The target is a gammaproteobacterial protein containing an antitoxin Xre/MbcA/ParS-like toxin-binding domain. Its site is a largely hydrophobic surface formed by helices, a loop and the C-terminal tail of the chain shown.

Target sequence: MGMLHEKLGLPKGHYYLHVAVLAGLPASLVSDLASELERSPAQIAEWITVSPGSAVMSIQAGEVFCRLIETLDALLELHEGDLGGTLRWLTTPNVVLSNEAPVELLVTEFGTRAVRQAIRAIEYGLPV

Starting nanobody (VHH): DVQLVESGGGLVQPGGSLRLSCAASGFTFSTYAMSWFRQAPGKEREFIGAISSKGDFTYYAVSEKGRFTISRDNSKNTLYLQMNSLRPEDTAVYYCAAVKMGGMDGSPENYDYWGQGTLVTVSS

Backbone model:
């Protein structure tokens, strides 16, 4: 789908992503993403609430990880690859999201939908 | 000279409806995204929602309860806010604002032009 999705080797298509999440995504993907974002693996682990020491992610952590990848790919496209701008938007409390940082909403599918709507608004030229 | 002029405010009973207008002049309205904000006494200016320059996408703050609808008519250079099921807590000065290029968040400082506001009072 997007650049990070491909770079991390995630399966294409929702069914195969579902199968991969059920089987447990490799915990090493946290380190791989951290490298791509120029951030610490501990920070990525905190965002997706992954338990240290496990070789694979829980289903819950894997779902949040996939939502994070999708969100990052959309934001990177909006910011024309500007990683700093992407991460600042993702981690800065936003008035349109009741002053929550967008990354905090990714822990649920409904929060992710709210973030996705805000990203769509930016794509249409709205100041969100 | 750029102008945004809100109108349609006034006194309304709880449960009532009101339609606000924002008339634009002095700039090419159809190339600007438009937003509604409101400010209750003693509160910070609150984002309500926005509409794309073509009018093909609307976005509302997550706190919005589905009672308000934003629309625009580019042939009349006018932005609208339809407010239904009004409550006393909707009492505020309502502002329209325009921006040509989207900002990084919904903060008021990202907007190019502002109206002077129209007062809506919802009596209990």
């Amino acid at each position: 789908m997007g650049m990070l999705h491909e770079k991390l080797g995630l399966p294409k298509g929702h069914y195969y992503l579902h199968v991969a999440v059920l089987a447990g995504l490799p915990a090493s993907l946290v380190s791989d993403l951290a490298s791509e974002l120029e951030r610490s693996p501990a920070q990525i682990a905190e965002w997706i609430t992954v338990s240290p020491g496990s070789a694979v992610m829980s289903i819950q952590a894997g779902e949040v990880f996939c939502r994070l990848i999708e969100t990052l790919d959309a934001l990177l496209e909006l910011h024309e690859g500007d990683l700093g701008g992407t991460l600042r938007w993702l981690t800065t409390p936003n008035v349109v999201l009741s002053n929550e940082a967008p990354v905090e909403l990714l822990v649920t599918e409904f929060g992710t939908r709210a973030v996705r709507q805000a990203i769509r608004a930016i794509e249409y030229g709205l100041p969100v | 000279d750029v102008q945004l002029v809100e109108s349609g405010g006034g006194l309304v009973q709880p449960g009532g409806s009101l339609r606000l207008s924002c008339a634009a002049s002095g700039f090419t309205f159809s190339t600007y995204a438009m937003s509604w904000f409101r400010q209750a006494p003693g509160k910070e200016r609150e984002f309500i929602g926005a509409i794309s320059s073509k009018g093909d996408f609307t976005y509302y703050a997550v706190s919005e309860k589905g009672r308000f609808t934003i629309s625009r008519d580019n042939s009349k250079n006018t932005l609208y806010l339809q407010m239904n099921s009004l409550r006393p807590e909707d009492t505020a000065v309502y502002y329209c604002a325009a921006v040509k290029m989207g900002g990084m968040d919904g903060s008021p400082e990202n907007y190019d032009y502002w109206g002077q506001g129209t007062l809506v009072t919802v009596s209990s």

Numbering is sequential along each chain. The site included target Leu78, His79, Trp89, the Val95 to Ser98 loop, the helical stretch from Ala114 to Tyr124, and the Gly125 to Val128 tail. All structures and outcomes here were computed, not measured, and real binding could differ.

Round 1 changed binder Tyr59 to Thr in CDR2 and Gly106 to Thr in CDR3, and predicted affinity increased. Tyr59 had spanned target Val96, Gln117, Ala118, Ala121 and Val128, whereas the shorter threonine touched Ala121 and Leu126. Position 106 traded a backbone hydrogen bond with target Pro127 for packing against Val95. Both edits were carried forward as the running best.

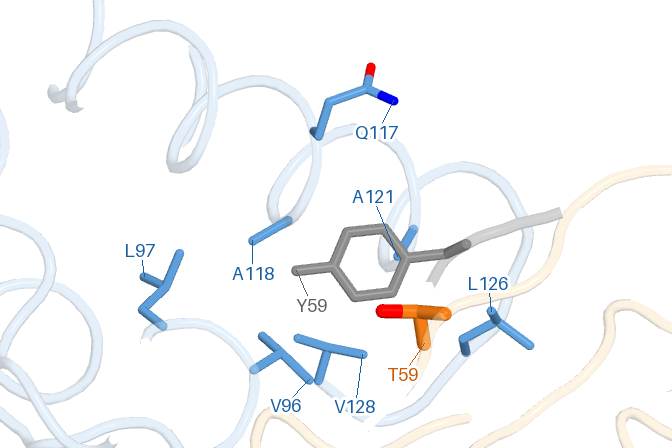
Tyr59 to Thr, with the old side chain gray, the new one orange, and target residues including Val96, Ala121 and Leu126 blue. Each close-up shows one of several predicted models, with close polar atoms joined by dashes; the description keeps to bonds found in a majority of the models.

Round 2 reverted binder Thr59 to Tyr, which the calculation disfavored. The ring recovered its broad contacts, and binder Val62 regained a backbone hydrogen bond with target Val96, so the contacts alone did not explain the decrease. Thr59 stayed.

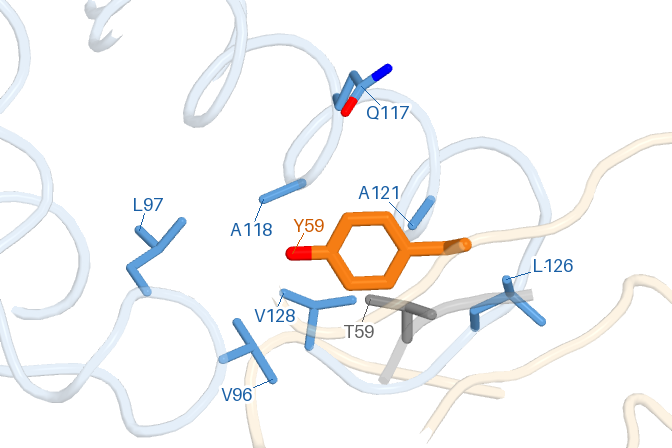
Thr59 to Tyr beside target Val96, Gln117 and Ala121.

Round 3 combined binder Ala50 to Gly with Thr59 to Tyr, and the calculation favored the pair. Ala50, in CDR2, had rested against target Leu126, which glycine only grazed. Binder Ala33 now reached that leucine, while Tyr59 again bridged the target's loop, helix and tail.

Only Gly50 separated this variant from the previous one, so removing a methyl group made the difference, perhaps by letting the tail settle alongside the bulky tyrosine. The running best now carried Gly50, Tyr59 and Thr106.

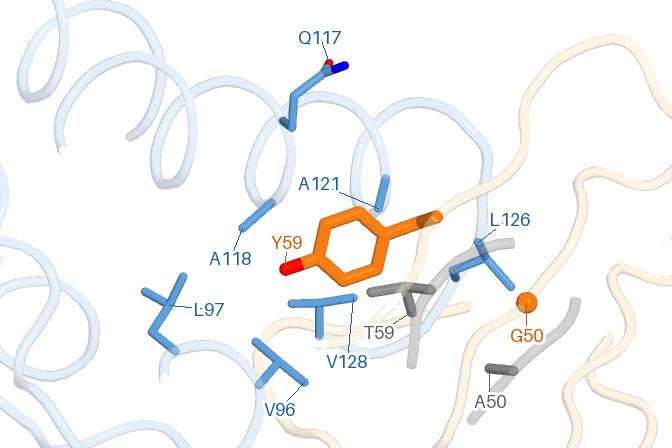
Ala50 to Gly and Thr59 to Tyr with target Val96, Ala121, Leu126 and Val128.

In round 4, binder Gly103 to Phe and Met104 to Leu sharply decreased predicted affinity. In CDR3, Gly103 had formed a backbone hydrogen bond with target Val128, and Met104 had nestled against target His79, Trp89 and Ile122. The variant could not be placed reliably. Either an added ring or a branched replacement for flexible methionine might have fitted poorly.

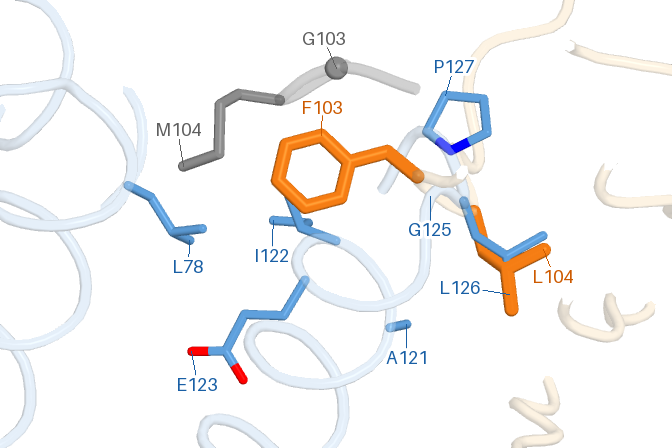
Gly103 to Phe and Met104 to Leu, laid onto the earlier pose near target Leu78, Ile122 and Pro127.

Round 5 tried binder Ser52 to Val in CDR2 and was strongly disfavored by the calculation. Valine kept serine's contact with target Tyr124 and added Leu126, but binder Ala33 lost that leucine and binder Met104 stopped packing against target Trp89. The branched side chain may have crowded the tail and shifted its neighbors.

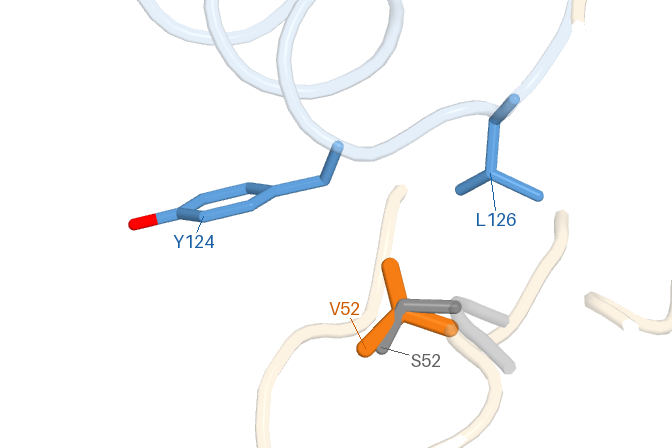
Ser52 to Val next to target Tyr124 and Leu126.

Round 6 paired binder Phe57 to Val with Thr106 to Tyr, and predicted affinity fell steeply. Phe57, in CDR2, had covered Arg120, Ala121 and Tyr124 on the target helix, while Thr106 had touched target Val128. No dependable pose emerged, leaving lost aromatic coverage and extra bulk by the tail as possible causes.

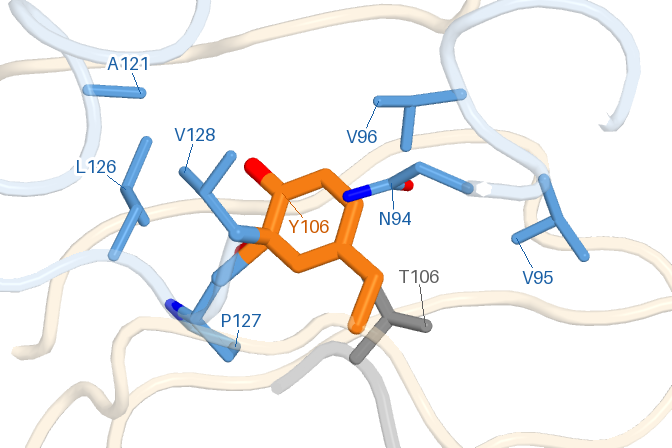
Thr106 to Tyr among target Val95, Val96, Pro127 and Val128.

In round 7, binder Tyr59 to Leu and Asp105 to Arg left predicted affinity about the same. Leucine held on to target Val96, Gln117 and Ala121 but gave up Ala118 and Val128. Position 105 in CDR3 kept its backbone hydrogen bond to target Val128, which may be why the charge reversal was tolerated. Neither edit was kept.

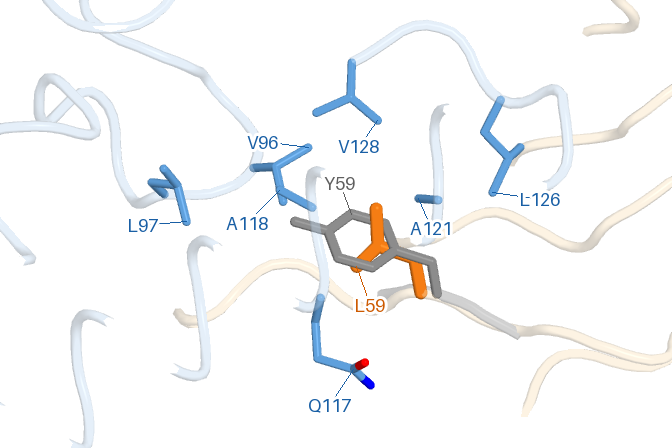
Tyr59 to Leu facing target Val96, Gln117 and Ala121.

Round 8 introduced binder Phe57 to Val and Tyr59 to Trp, a combination the calculation heavily disfavored. The original rings had together covered the target helix from Gln117 to Tyr124, and the variant's placement was uncertain. Shrinking one side chain while enlarging the other plausibly spoiled that fit.

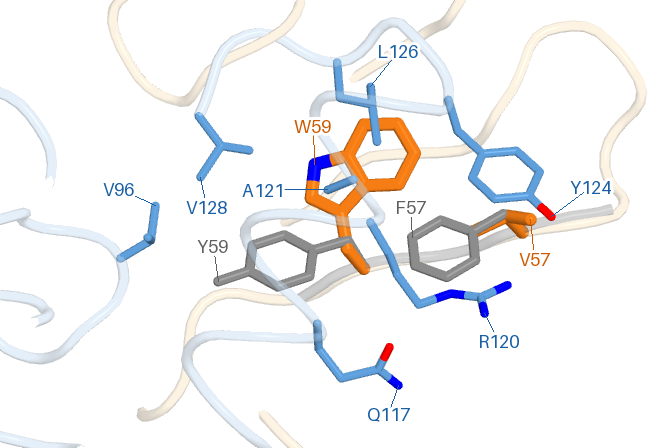
Phe57 to Val and Tyr59 to Trp, overlaid on the earlier pose with target Val96, Arg120 and Tyr124.

Round 9 changed binder Asp56 to Tyr and Met104 to Ile, with a large decrease in predicted affinity. Asp56, in CDR2, had only brushed target Tyr124, whereas Met104 had occupied the patch around target Trp89. The new contacts could not be established. Isoleucine may have suited that patch poorly, though the added tyrosine could also have been responsible.

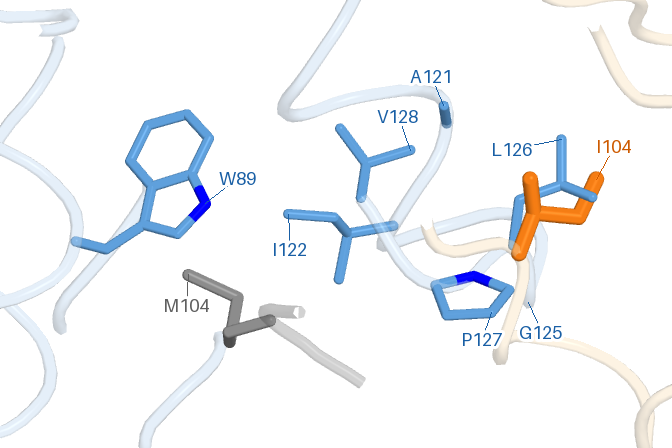
Met104 to Ile, laid onto the earlier pose by target Trp89 and Ile122.

Binder Gly103 to Ala and Asp105 to Trp followed in round 10, and predicted affinity dropped markedly. Both original residues had made backbone hydrogen bonds with target Val128, and no trustworthy pose was found for the variant. Glycine permits backbone angles that alanine resists, so a distorted loop was one possibility and tryptophan's bulk another.

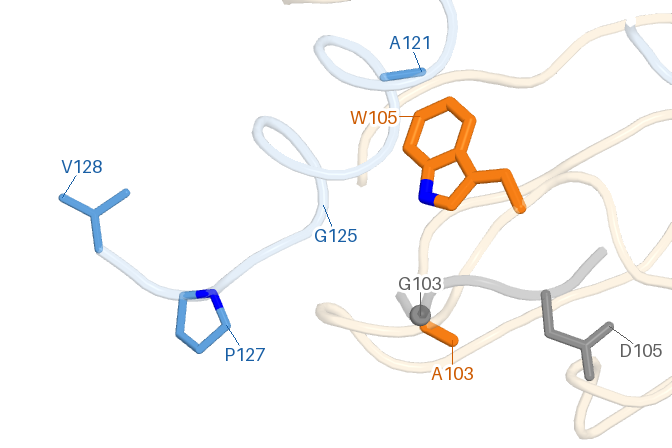
Gly103 to Ala and Asp105 to Trp near target Gly125, Pro127 and Val128.

Round 11 changed binder Ser52 to Arg, which the calculation strongly disfavored. Serine had sat against target Tyr124, while arginine yielded no reliable arrangement. Together with the valine result, this suggested little room for a larger side chain, whether hydrophobic or charged.

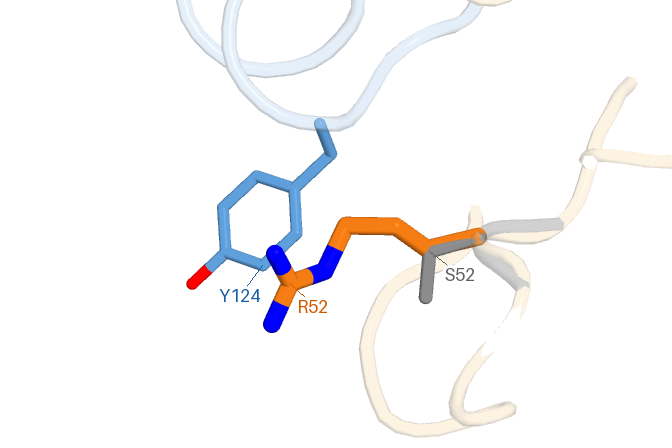
Ser52 to Arg, overlaid on the earlier pose beside target Tyr124.

In round 12, binder Asn110 to Ser and Tyr111 to Ala greatly decreased predicted affinity. Both CDR3 residues had pressed against target Pro127. Serine scarcely reached it, and alanine made no lasting contact. Backbone hydrogen bonds from binder Gly102 and Asp105 to the tail also disappeared, suggesting that packing around the proline helped align the tail with CDR3.

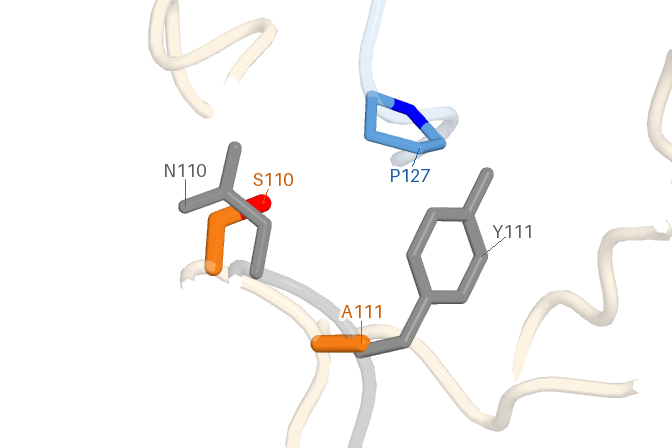
Asn110 to Ser and Tyr111 to Ala around target Pro127.

Round 13 combined binder Phe57 to Leu with Val99 to Ala, and predicted affinity was much lower. Phe57 had lain on the target helix and Val99, in CDR3, against target Pro127. Both edits trimmed hydrophobic surface, a plausible cause, although the modelled complex was too uncertain to confirm it.

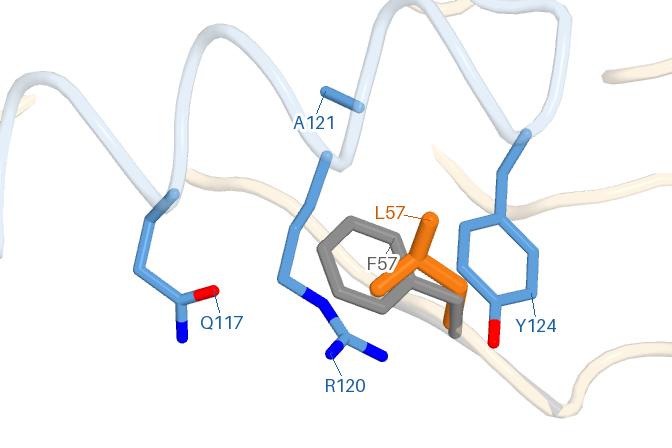
Phe57 to Leu, laid onto the earlier pose with target Arg120, Ala121 and Tyr124.

Round 14 tried binder Val99 to Arg and Asp105 to Trp, and the calculation disfavored them by a wide margin. No clear pose showed what became of their contacts with target Pro127 and Val128. A long, charged side chain beside the proline may have been costly, but the tryptophan was never tested alone.

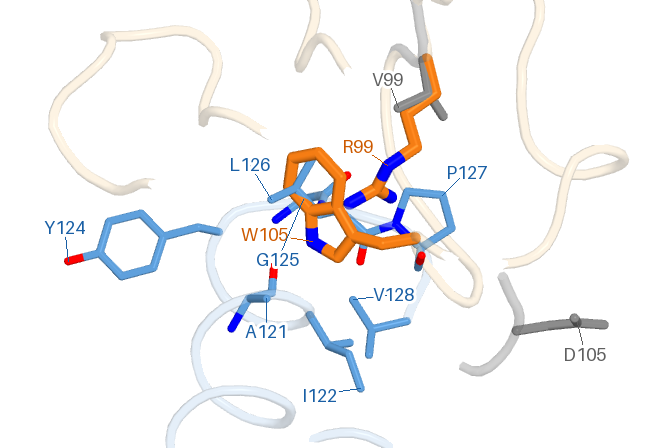
Val99 to Arg and Asp105 to Trp, overlaid on the earlier pose near target Leu126, Pro127 and Val128.

Round 15 changed binder Tyr32 to Arg in CDR1, and predicted affinity increased. Neither residue made steady contact with the target. Elsewhere, binder Phe47 gained target Val128, binder Met104 shifted its packing from target Trp89 to Leu78, and binder Gly102 and Asp105 lost their backbone hydrogen bonds to the tail. These mixed changes did not explain the gain, which was presumably indirect. Arg32 joined the running best.

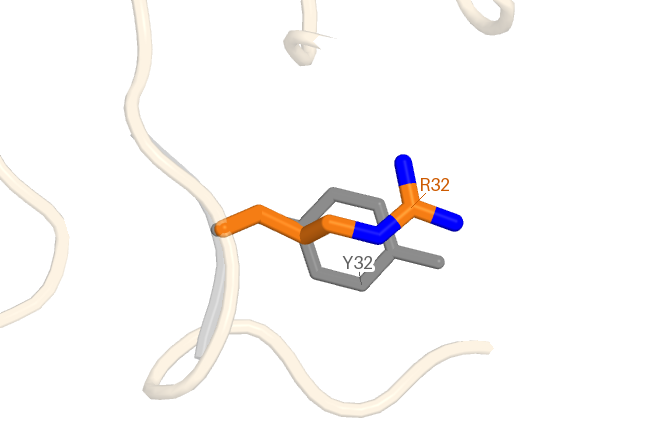
Tyr32 to Arg, with no target residue close enough to be drawn.

The best design overall differed from the start by Tyr32 to Arg, Ala50 to Gly and Gly106 to Thr. Its predicted affinity was far higher, and its interface was modelled with confidence.

Final sequence: DVQLVESGGGLVQPGGSLRLSCAASGFTFSTRAMSWFRQAPGKEREFIGGISSKGDFTYYAVSEKGRFTISRDNSKNTLYLQMNSLRPEDTAVYYCAAVKMGGMDTSPENYDYWGQGTLVTVSS

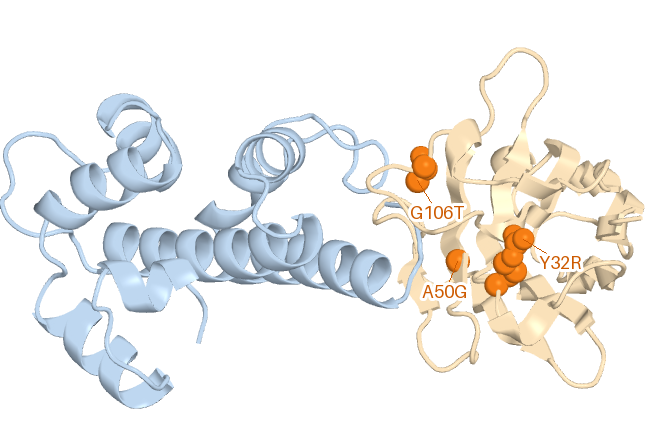
The final complex, with the target pale blue, the binder pale orange, and the side chains that differ from the start as orange spheres.

Against this target, the predictions favored broad hydrophobic coverage of the helix and loop. Binder Phe57 and Tyr59 supplied it, although leucine at 59 was tolerated alongside Arg105. Framework Phe47, Ala61 and Val62 held the loop around target Val96. Small binder residues were preferred nearby: glycine at 50 when tyrosine occupied 59, and serine at 52.

In CDR3, the favored design kept Val99, Asn110 and Tyr111 around target Pro127, glycine at 103, a flexible Met104 against target Leu78, His79 and Ile122, and Thr106 against target Val128. Away from direct contact, arginine was favored over tyrosine at binder position 32.

The clearest thing to avoid, by the calculation, was enlarging binder Ser52. Shrinking Phe57, replacing Gly103 or Met104, placing tryptophan at 105 and disturbing the binder residues around the target proline were also disfavored, but only within paired edits, so their individual costs remained uncertain.